# Design review: an antibody Fv against a spider Reelin domain-containing protein

The target is a Reelin domain-containing protein from entelegyne spiders, and the sequence may represent just one domain. The binding site consists mostly of loops and strands, with a short acidic stretch of helix.

Target sequence: MDAKNKLLVTALILLNSRVKGYPYGAPTDLCDTISPMRTQGLPLQINDAPYILLQTAISYKPGQVINVSIQRVNPDSTFEGFMVQAIDKISGRFVGRFLDADGLYLLDECSAVMQNDSKSKTNIQLAWVAPLSQRGDVIFRGTVIEKKTKYYEGLISRLESPR

Starting Fv: VH: QVQLQQWGAGLLKPSETLSLTCAVYGGSVNDGFWSWIRQPPGKGLEWIGEIYGEWYTKYNPSLKSRVTMSVDTSKNQFSLKVSSVTAADTAVYFCARNDTDILGFDVWGKGTTVTVSS VL: QSVLTQPPSASGTPGQRVSISCSGSSSNIGNRMVWWYQQLPGTAPKLLIFDNNQRPSGVPDRFSGSKSGTSASLAISGLRSEDEADYYCAASDYSLKAVVFGTGTKVTVL

Modelled complex:
């Protein structure tokens, strides 16, 4: 049913995200080894995560800005760390770049962004810019870390309702 | 093919404001990440900052308090202002495009020599 | 001070191989892409290498880049008189929150 389909899509996206996707050559191994914070043990199940990852559009034109957010489902939840990565939905390659702001650390090579502070957070707002050379569809994958032993990997973005 | 042409006042006195302009040809100023980079005489390159559209800027923290960049969409131009100049701001100033695919500066202006008198 | 250190000069005879080192740290080269720029006398820099070892269209294959740990290297094989220029490495630095350039290397063809 819906859970089996979500697991299959999640597995396909995770497999595709191992294809490192700079259009001009092999990406660095750094994108596979960089973690937003130290963690220990196994991640918690994503279908129980008290966080959702939202995007304001799926299709992109060259240079289009898409807003991305991490929002909490449980009002008692807070997190200290996160990582969000942009992936072209068809090719599985890393695509575009995030815009910098206070509290962010950009990994342009990985089309990714993570925290650059240890403050307690309830939400994150991000701006992503599509590549100027192409159009396509984008999804965002996220990690949210509450603490060393309590974290959620493999969050997949959903389309946000119009504002 | 995108090309950049730049200009501005080349001789300034201390405390004045440096103002440089870069015109974009063969593309839209709203379709790029645009940077200013300077090179003091006999020295290497220093990144000043970047701008995307009329609303996003990122500045080198060492210069942030004195630097303003802007875009003029109607003229297809972007510009740099550096306030309170001193002799240390004497340099050749380049405008450049940061390409979103190779993530490097792939198009450069020819440079504008700025001298701040003592 | 510069966070990316290069030798101030390098030289070779026509046809020889010249290598230019760029020494950085984990806050830049160790975790980020490396670019190389060529600056002919009196001109603007030109992009020579991106993504550590890739060449833009029009750059001859006698230019090659590499990266190991916190250091990068540019090699020019088959040295020609037109290669006489200043060469700069570059990377983003996450501690400085800026693009940083190397100190520059003047290549002389003897």
């Amino acid at each position: 049913m819906d859970a089996k389909n979500k697991l299959l899509v999640t597995a396909l996206i995770l497999l595709n995200s191992r294809v490192k996707g700079y259009p001009y050559g092999a990406p660095t191994d750094l994108c596979d080894t960089i973690s937003p914070m130290r963690t220990q043990g196994l991640p918690l199940q994503i279908n129980d995560a008290p966080y959702i990852l939202l995007q304001t559009a799926i299709s992109y034109k060259p240079g289009q800005v898409i807003n991305v957010s991490i929002q909490r489902v449980n009002p008692d939840s807070t997190f200290e760390g996160f990582m969000v990565q942009a992936i072209d939905k068809i090719s599985g390659r890393f695509v575009g770049r995030f815009l910098d702001a206070d509290g962010l650390y950009l990994l342009d090579e990985c089309s990714a962004v993570m925290q650059n502070d240890s403050k307690s957070k309830t939400n994150i707002q991000l701006a992503w810019v599509a590549p100027l050379s192409q159009r396509g569809d984008v999804i965002f994958r996220g990690t949210v870390i509450e603490k060393k032993t309590k974290y959620y990997e493999g969050l997949i973005s959903r389309l946000e309702s119009p504002r | 093919q995108v090309q950049l042409q730049q200009w501005g006042a080349g001789l300034l006195k201390p405390s004045e404001t440096l103002s440089l302009t870069c015109a974009v040809y063969g593309g839209s100023v709203n379709d790029g990440f645009w940077s200013w980079i300077r090179q003091p005489p006999g020295k290497g390159l220093e990144w000043i900052g970047e701008i995307y559209g009329e609303w996003y800027t990122k500045y080198n923290p060492s210069l942030k308090s004195r630097v303003t960049m802007s875009v003029d969409t109607s003229k297809n131009q972007f510009s740099l202002k550096v306030s309170s100049v001193t002799a240390a701001d004497t340099a050749v100033y380049f405008c450049a495009r940061n390409d979103t695919d190779i993530l490097g500066f792939d198009v450069w202006g020819k440079g504008t020599t700025v001298t701040v008198s003592s | 001070q510069s966070v990316l250190t290069q030798p101030p000069s390098a030289s070779g005879t026509p046809g020889q191989r010249v290598s230019i080192s760029c020494s950085g740290s984990s806050s830049n080269i160790g975790n980020r892409m490396v670019w190389w720029y060529q600056q002919l006398p009196g001109t603007a820099p030109k992009l020579l290498i991106f993504d550590n070892n890739q060449r833009p269209s029009g750059v001859p294959d006698r230019f090659s880049g590499s990266k190991s740990g916190t250091s990068a290297s540019l090699a020019i094989s088959g040295l020609r008189s037109e290669d006489e220029a200043d060469y700069y490495c570059a990377a983003s630095d996450y501690s400085l929150k800026a693009v940083v350039f190397g100190t520059g290397t003047k290549v002389t063809v003897l």

Numbering runs sequentially along each chain, not by an antibody scheme. The heavy chain initially covers target R97, L99, D100, V129 and L132, while the light chain faces target Y105 and E109. However plausible they look, all structures and binding effects here are computed, not measured. Each step mutates the template, meaning the best design so far, and is compared with it.

## Step 1: heavy-chain Y52L/T100H/D101E

Heavy-chain Y52, in CDR-H2, hydrogen-bonds to the target's G63 backbone and rests against V129. In CDR-H3, T100 lies against target L132 and bonds to its backbone, while D101 hydrogen-bonds to target S133.

The combination is predicted to weaken binding and is dropped. The variant cannot be placed reliably on the target, so contacts cannot show which mutation is responsible.

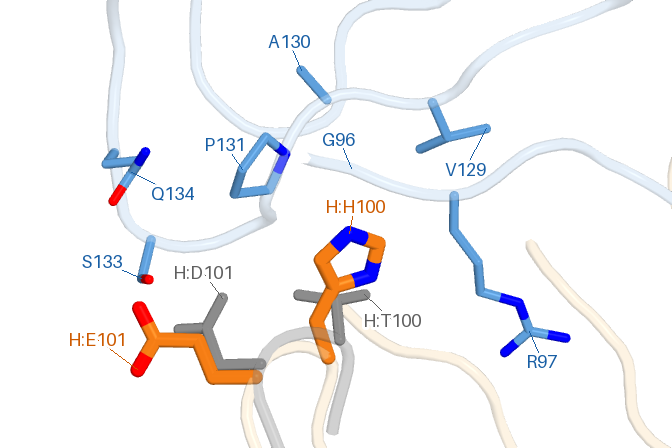
Heavy-chain T100H/D101E near target V129, P131 and S133, with old side chains gray, new ones orange and target residues blue. Each close-up shows one of several predicted models, with close polar atoms joined by dashes; the text counts only contacts that most of the models share.

## Step 2: light-chain R32H

In CDR-L1, R32 forms a salt bridge with target E109 and a hydrogen bond to the target's L106 backbone.

With histidine, the modelled interaction gets stronger, and this variant becomes the template. H32 sits against target Y105 and E109 and hydrogen-bonds to both. A compact polar ring may suit this mixed aromatic and acidic patch well enough to offset the lost salt bridge.

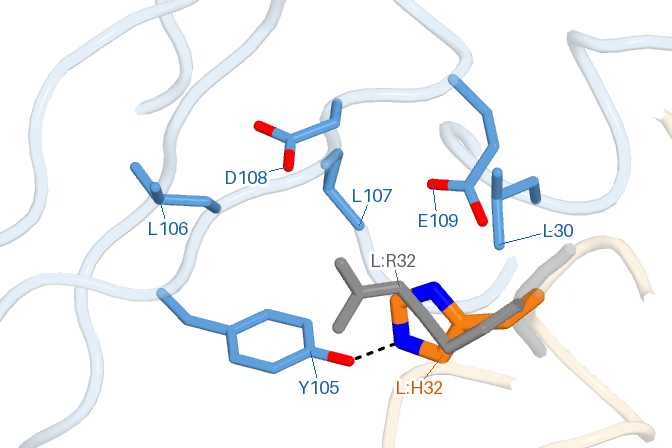
Light-chain R32H beside target Y105, L106 and E109.

## Step 3: heavy-chain Y56L

Y56, in CDR-H2, lies across target L99 and D100 and hydrogen-bonds to the latter's backbone.

The leucine variant is predicted to bind far more weakly and is discarded. No dependable complex emerges, but losing both the flat ring and the hydroxyl is a likely cause.

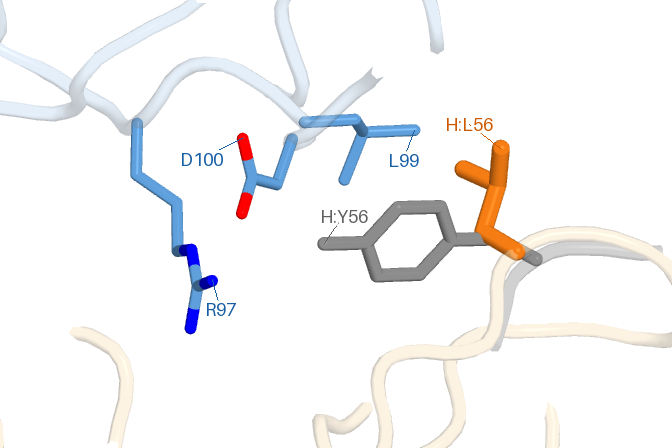
Heavy-chain Y56L, overlaid on the template's pose, near target R97, L99 and D100.

## Step 4: heavy-chain N98L

N98, in CDR-H3, only grazes target R97.

The mutation is predicted to be beneficial and joins the template. Leucine makes equally slight contact, so the interface does not explain the gain. Better packing within the antibody is one possibility.

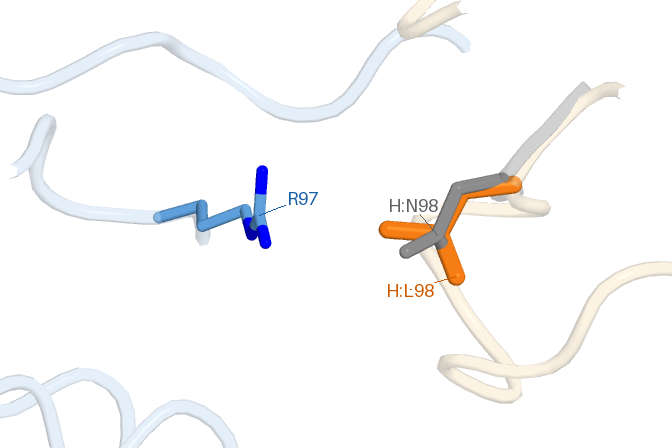
Heavy-chain N98L next to target R97.

## Step 5: heavy-chain T100D

In the current template, heavy-chain T100 just brushes target P131 and L132.

Aspartate is predicted to be neutral, so threonine stays. The new side chain meets target L132 and hydrogen-bonds to its backbone, and the Fv shifts, bringing heavy-chain F33 and Y52 against L132 too. Losses may cancel these gains: heavy-chain D101 releases target S133, and light-chain M33 leaves target P27.

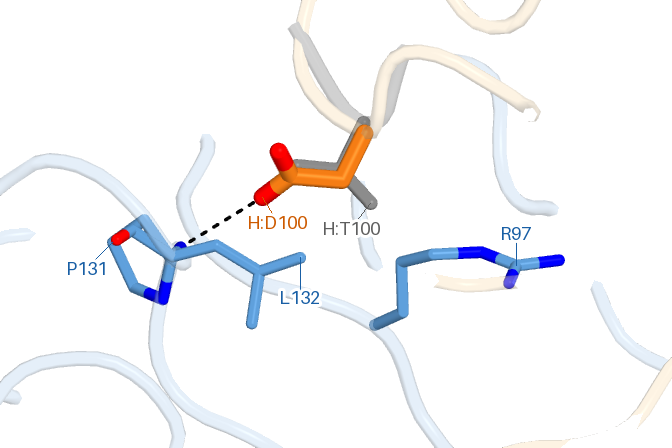
Heavy-chain T100D near target R97, P131 and L132, with the old binder overlaid on the new pose.

## Step 6: heavy-chain Y52I

Isoleucine replaces the tyrosine that links CDR-H2 to target G63 and V129.

The modelled interaction gets weaker, and the template stands. I52 loses those contacts and only skims target L99. Heavy-chain F33 and T100 engage target L132, but F33 leaves target L99 and light-chain K97 loses its bond to the target's L104 backbone. A short aliphatic side chain probably cannot reach the surface the ring covers.

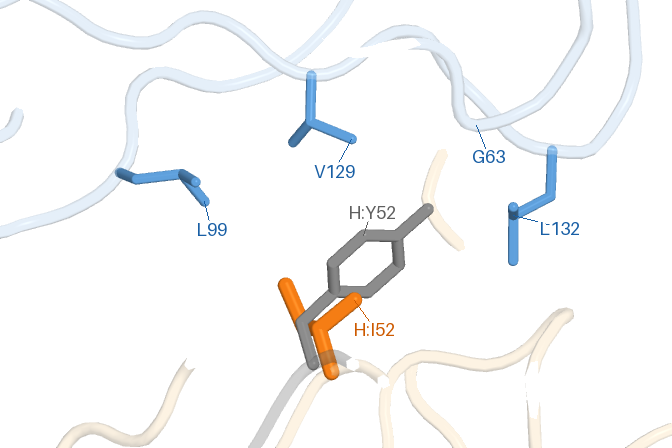
Heavy-chain Y52I among target G63, L99, V129 and L132.

## Step 7: heavy-chain L103W

L103, in CDR-H3, leans on the target's helical residues D108 and E109.

Tryptophan is predicted to be strongly deleterious and is not kept. It contacts target G96, R97 and D108 and bonds to the D108 backbone, but the Fv moves, separating light-chain M33 from target P27 and breaking the bond between light-chain K97 and target L104. The bulky indole seems to gain local contacts at the expense of overall fit.

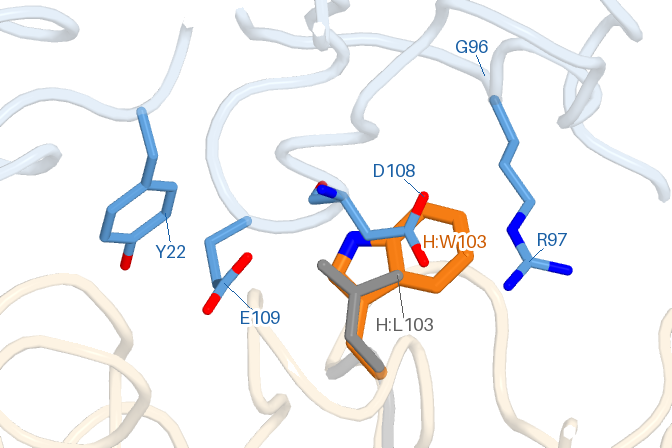
Heavy-chain L103W with target G96, R97, D108 and E109.

## Step 8: heavy-chain D31L/T100D and light-chain F50I

Heavy-chain D31, in CDR-H1, lightly touches target L132, and heavy-chain T100 grazes target P131 and L132. Light-chain F50, a framework residue, rests on target Y24.

This variant is predicted to bind more tightly, and all three mutations enter the template. Heavy-chain D100 again bonds to the target's L132 backbone as heavy-chain F33 and Y52 close around that leucine. L31 stays peripheral and I50 makes no lasting target contact. Heavy-chain D101 loses target S133, and light-chain W35 loses target E109. Since T100D alone is neutral, the gain presumably involves the other mutations, though the contacts do not show how.

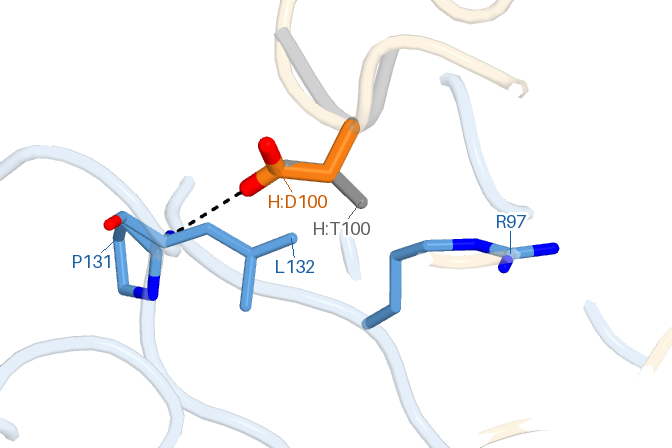
Heavy-chain T100D beside target R97, P131 and L132.

## Step 9: heavy-chain D100T and light-chain Y94Q/K97R

Heavy-chain D100 holds the target's L132 backbone. In CDR-L3, Y94 contacts target Y105 and hydrogen-bonds to N116, while light-chain K97 forms a salt bridge with target D100 and bonds to the L104 backbone.

Predicted binding is essentially unchanged, and the template stays. T100 loses the backbone bond, but heavy-chain D101 regains target S133. Q94 still reaches target Y105 and N116, and light-chain R97 keeps the lysine's partners while adding the target's A101 backbone. The light-chain replacements apparently preserve the useful chemistry.

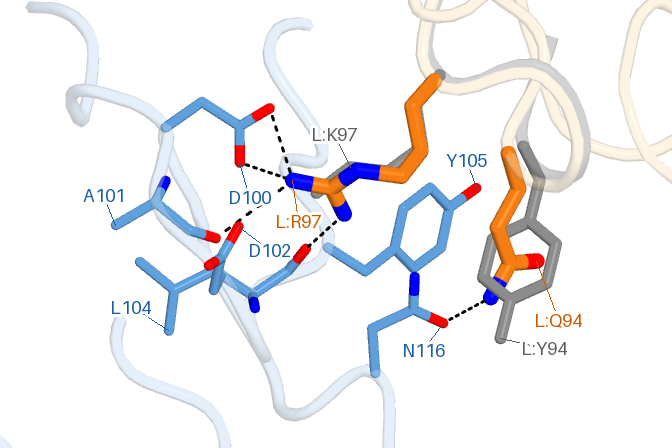
Light-chain Y94Q/K97R near target D100, A101, L104, Y105 and N116.

## Step 10: heavy-chain F33W/E50S/Y56P

F33, in CDR-H1, nestles against target R97, V129 and L132. In CDR-H2, E50 forms a salt bridge with target R97, and Y56 covers target L99 and D100.

Together the mutations are predicted to weaken binding greatly, and none is retained. The binding geometry is uncertain. Crowding by tryptophan, the missing charge and proline in place of the tyrosine ring could each contribute.

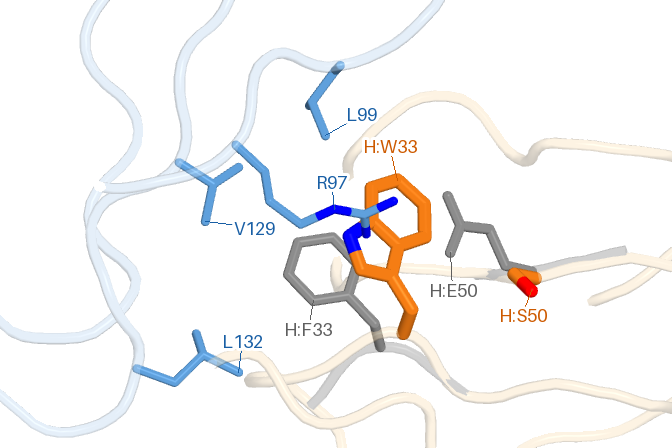
Heavy-chain F33W/E50S, overlaid on the template's pose, near target R97, V129 and L132.

## Step 11: heavy-chain D100T and light-chain H32R/Y94N

Heavy-chain D100 engages target L132, light-chain H32 bridges target Y105 and E109, and light-chain Y94 spans target Y105 and N116.

The set is predicted to be neutral, leaving the template as it is. Contact with target L132 loosens while heavy-chain D101 recovers target S133. R32 restores the salt bridge to target E109, and N94 hydrogen-bonds to target Y105. That bond may replace the histidine's, suggesting that the advantage of H32 depends on its neighbours.

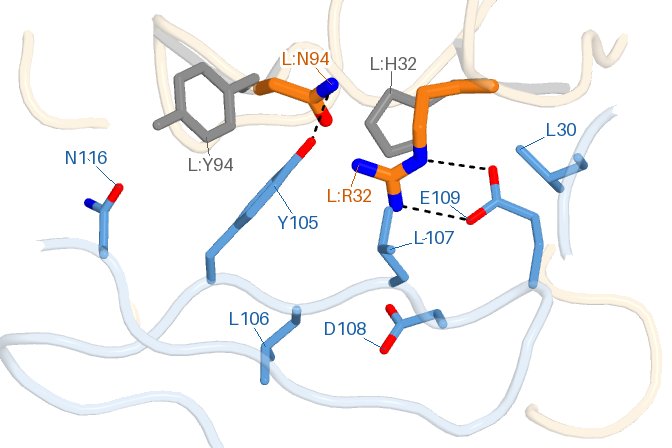
Light-chain H32R/Y94N with target Y105, L107, E109 and N116.

## Step 12: heavy-chain Y52D/Y56R/D100S

The CDR-H2 tyrosines together cover target G63, L99, D100, V129 and L132, and heavy-chain D100 bonds to the L132 backbone.

The modelled interaction gets much weaker, and the variant is set aside. There is no trustworthy structure to inspect, but exchanging rings for charges over a largely hydrophobic surface is a plausible cause.

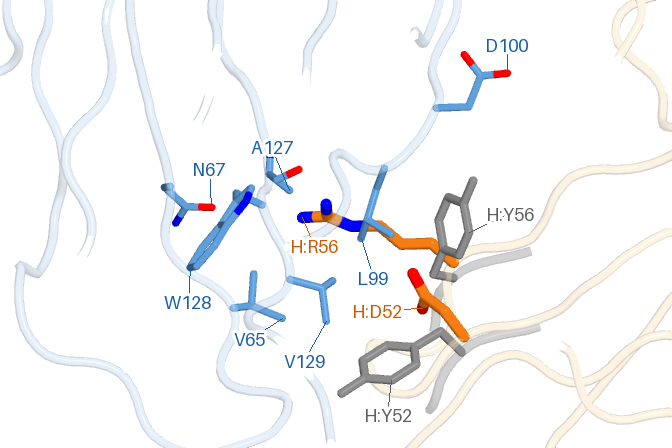
Heavy-chain Y52D/Y56R, overlaid on the template's pose, near target V65, L99, D100 and V129.

## Step 13: heavy-chain E50Q

Heavy-chain E50 pairs with target R97, and glutamine offers a similar shape without the charge.

The mutation is predicted to be deleterious, so glutamate remains. Q50 scarcely reaches the arginine, and the Fv shifts: heavy-chain L103 trades target E109 for R97, and light-chain Y94 loses target N116. The salt bridge probably helps position both chains.

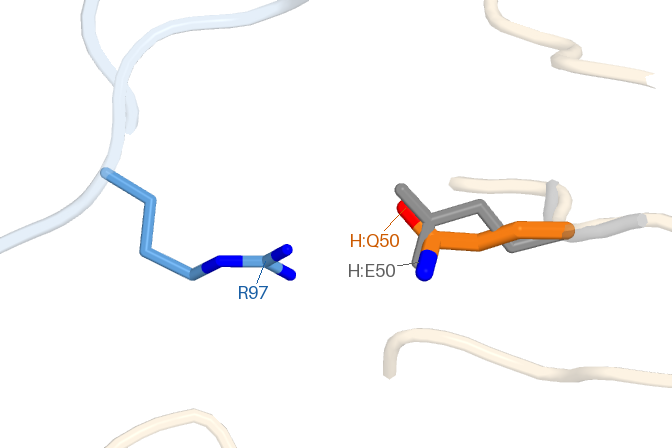
Heavy-chain E50Q facing target R97.

## Step 14: heavy-chain Y52F and light-chain N31T/Y94W

Heavy-chain Y52 bonds to target G63 and lies against V129 and L132. Light-chain N31, in CDR-L1, has no consistent target partner, while light-chain Y94 meets target Y105 and N116.

The modelled interaction stays about level, and the template is retained. F52 keeps the hydrophobic contacts without the hydrogen bond, T31 brushes target Y105 and L107, and W94 keeps target Y105 but loses N116. At heavy-chain position 52 the ring appears to matter more than the hydroxyl, although the accompanying mutations could mask a cost.

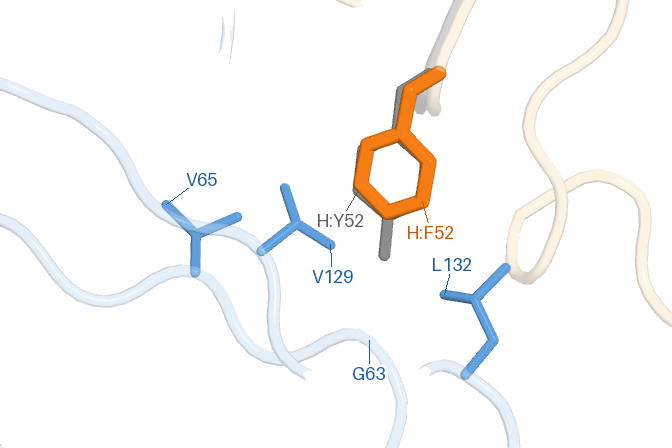
Heavy-chain Y52F among target G63, V65, V129 and L132.

## Heavy-chain D31L/N98L/T100D with light-chain R32H/F50I

The best design is the template from step 8, which is predicted to bind far more tightly than the starting Fv and has a confidently modelled interface.

Final Fv: VH: QVQLQQWGAGLLKPSETLSLTCAVYGGSVNLGFWSWIRQPPGKGLEWIGEIYGEWYTKYNPSLKSRVTMSVDTSKNQFSLKVSSVTAADTAVYFCARLDDDILGFDVWGKGTTVTVSS VL: QSVLTQPPSASGTPGQRVSISCSGSSSNIGNHMVWWYQQLPGTAPKLLIIDNNQRPSGVPDRFSGSKSGTSASLAISGLRSEDEADYYCAASDYSLKAVVFGTGTKVTVL

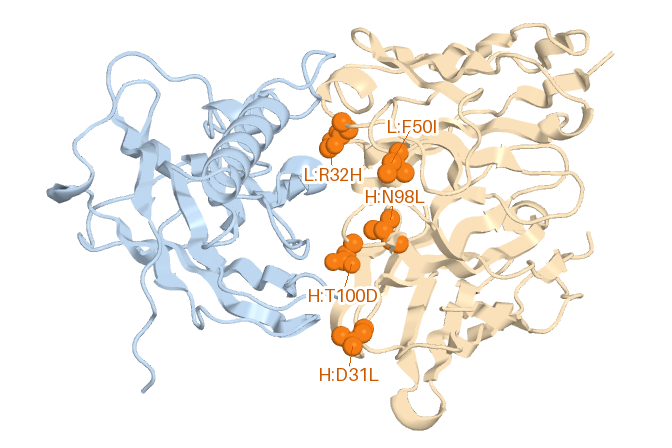
The final complex, with the target pale blue, the binder pale orange and side chains that differ from the start as orange spheres.

## What this target wants from a binder

The predictions favor aromatic heavy-chain residues over the target's V65, L99, V129 and L132: tyrosine at 56 and tyrosine or perhaps phenylalanine at 52, alongside F33 and W55, neither of which is tested alone. They also favor complementary charges, with heavy-chain E50 facing target R97 and, judging from contacts, heavy-chain K58 and a basic light-chain residue 97 facing target D100.

Around target Y105, D108 and E109, the preference is for a moderately sized hydrophobe at heavy-chain 103 and a hydrogen-bonding residue such as histidine at light-chain 32. Leucine is favored over asparagine at heavy-chain 98 despite little contact. Heavy-chain 100 accepts threonine or aspartate, and light-chain 94 appears tolerant in variants that keep contact with target Y105.

The predictions argue against replacing the CDR-H2 tyrosines with non-aromatic residues, neutralizing heavy-chain E50, or putting a bulky ring at heavy-chain 103, even when it adds contacts.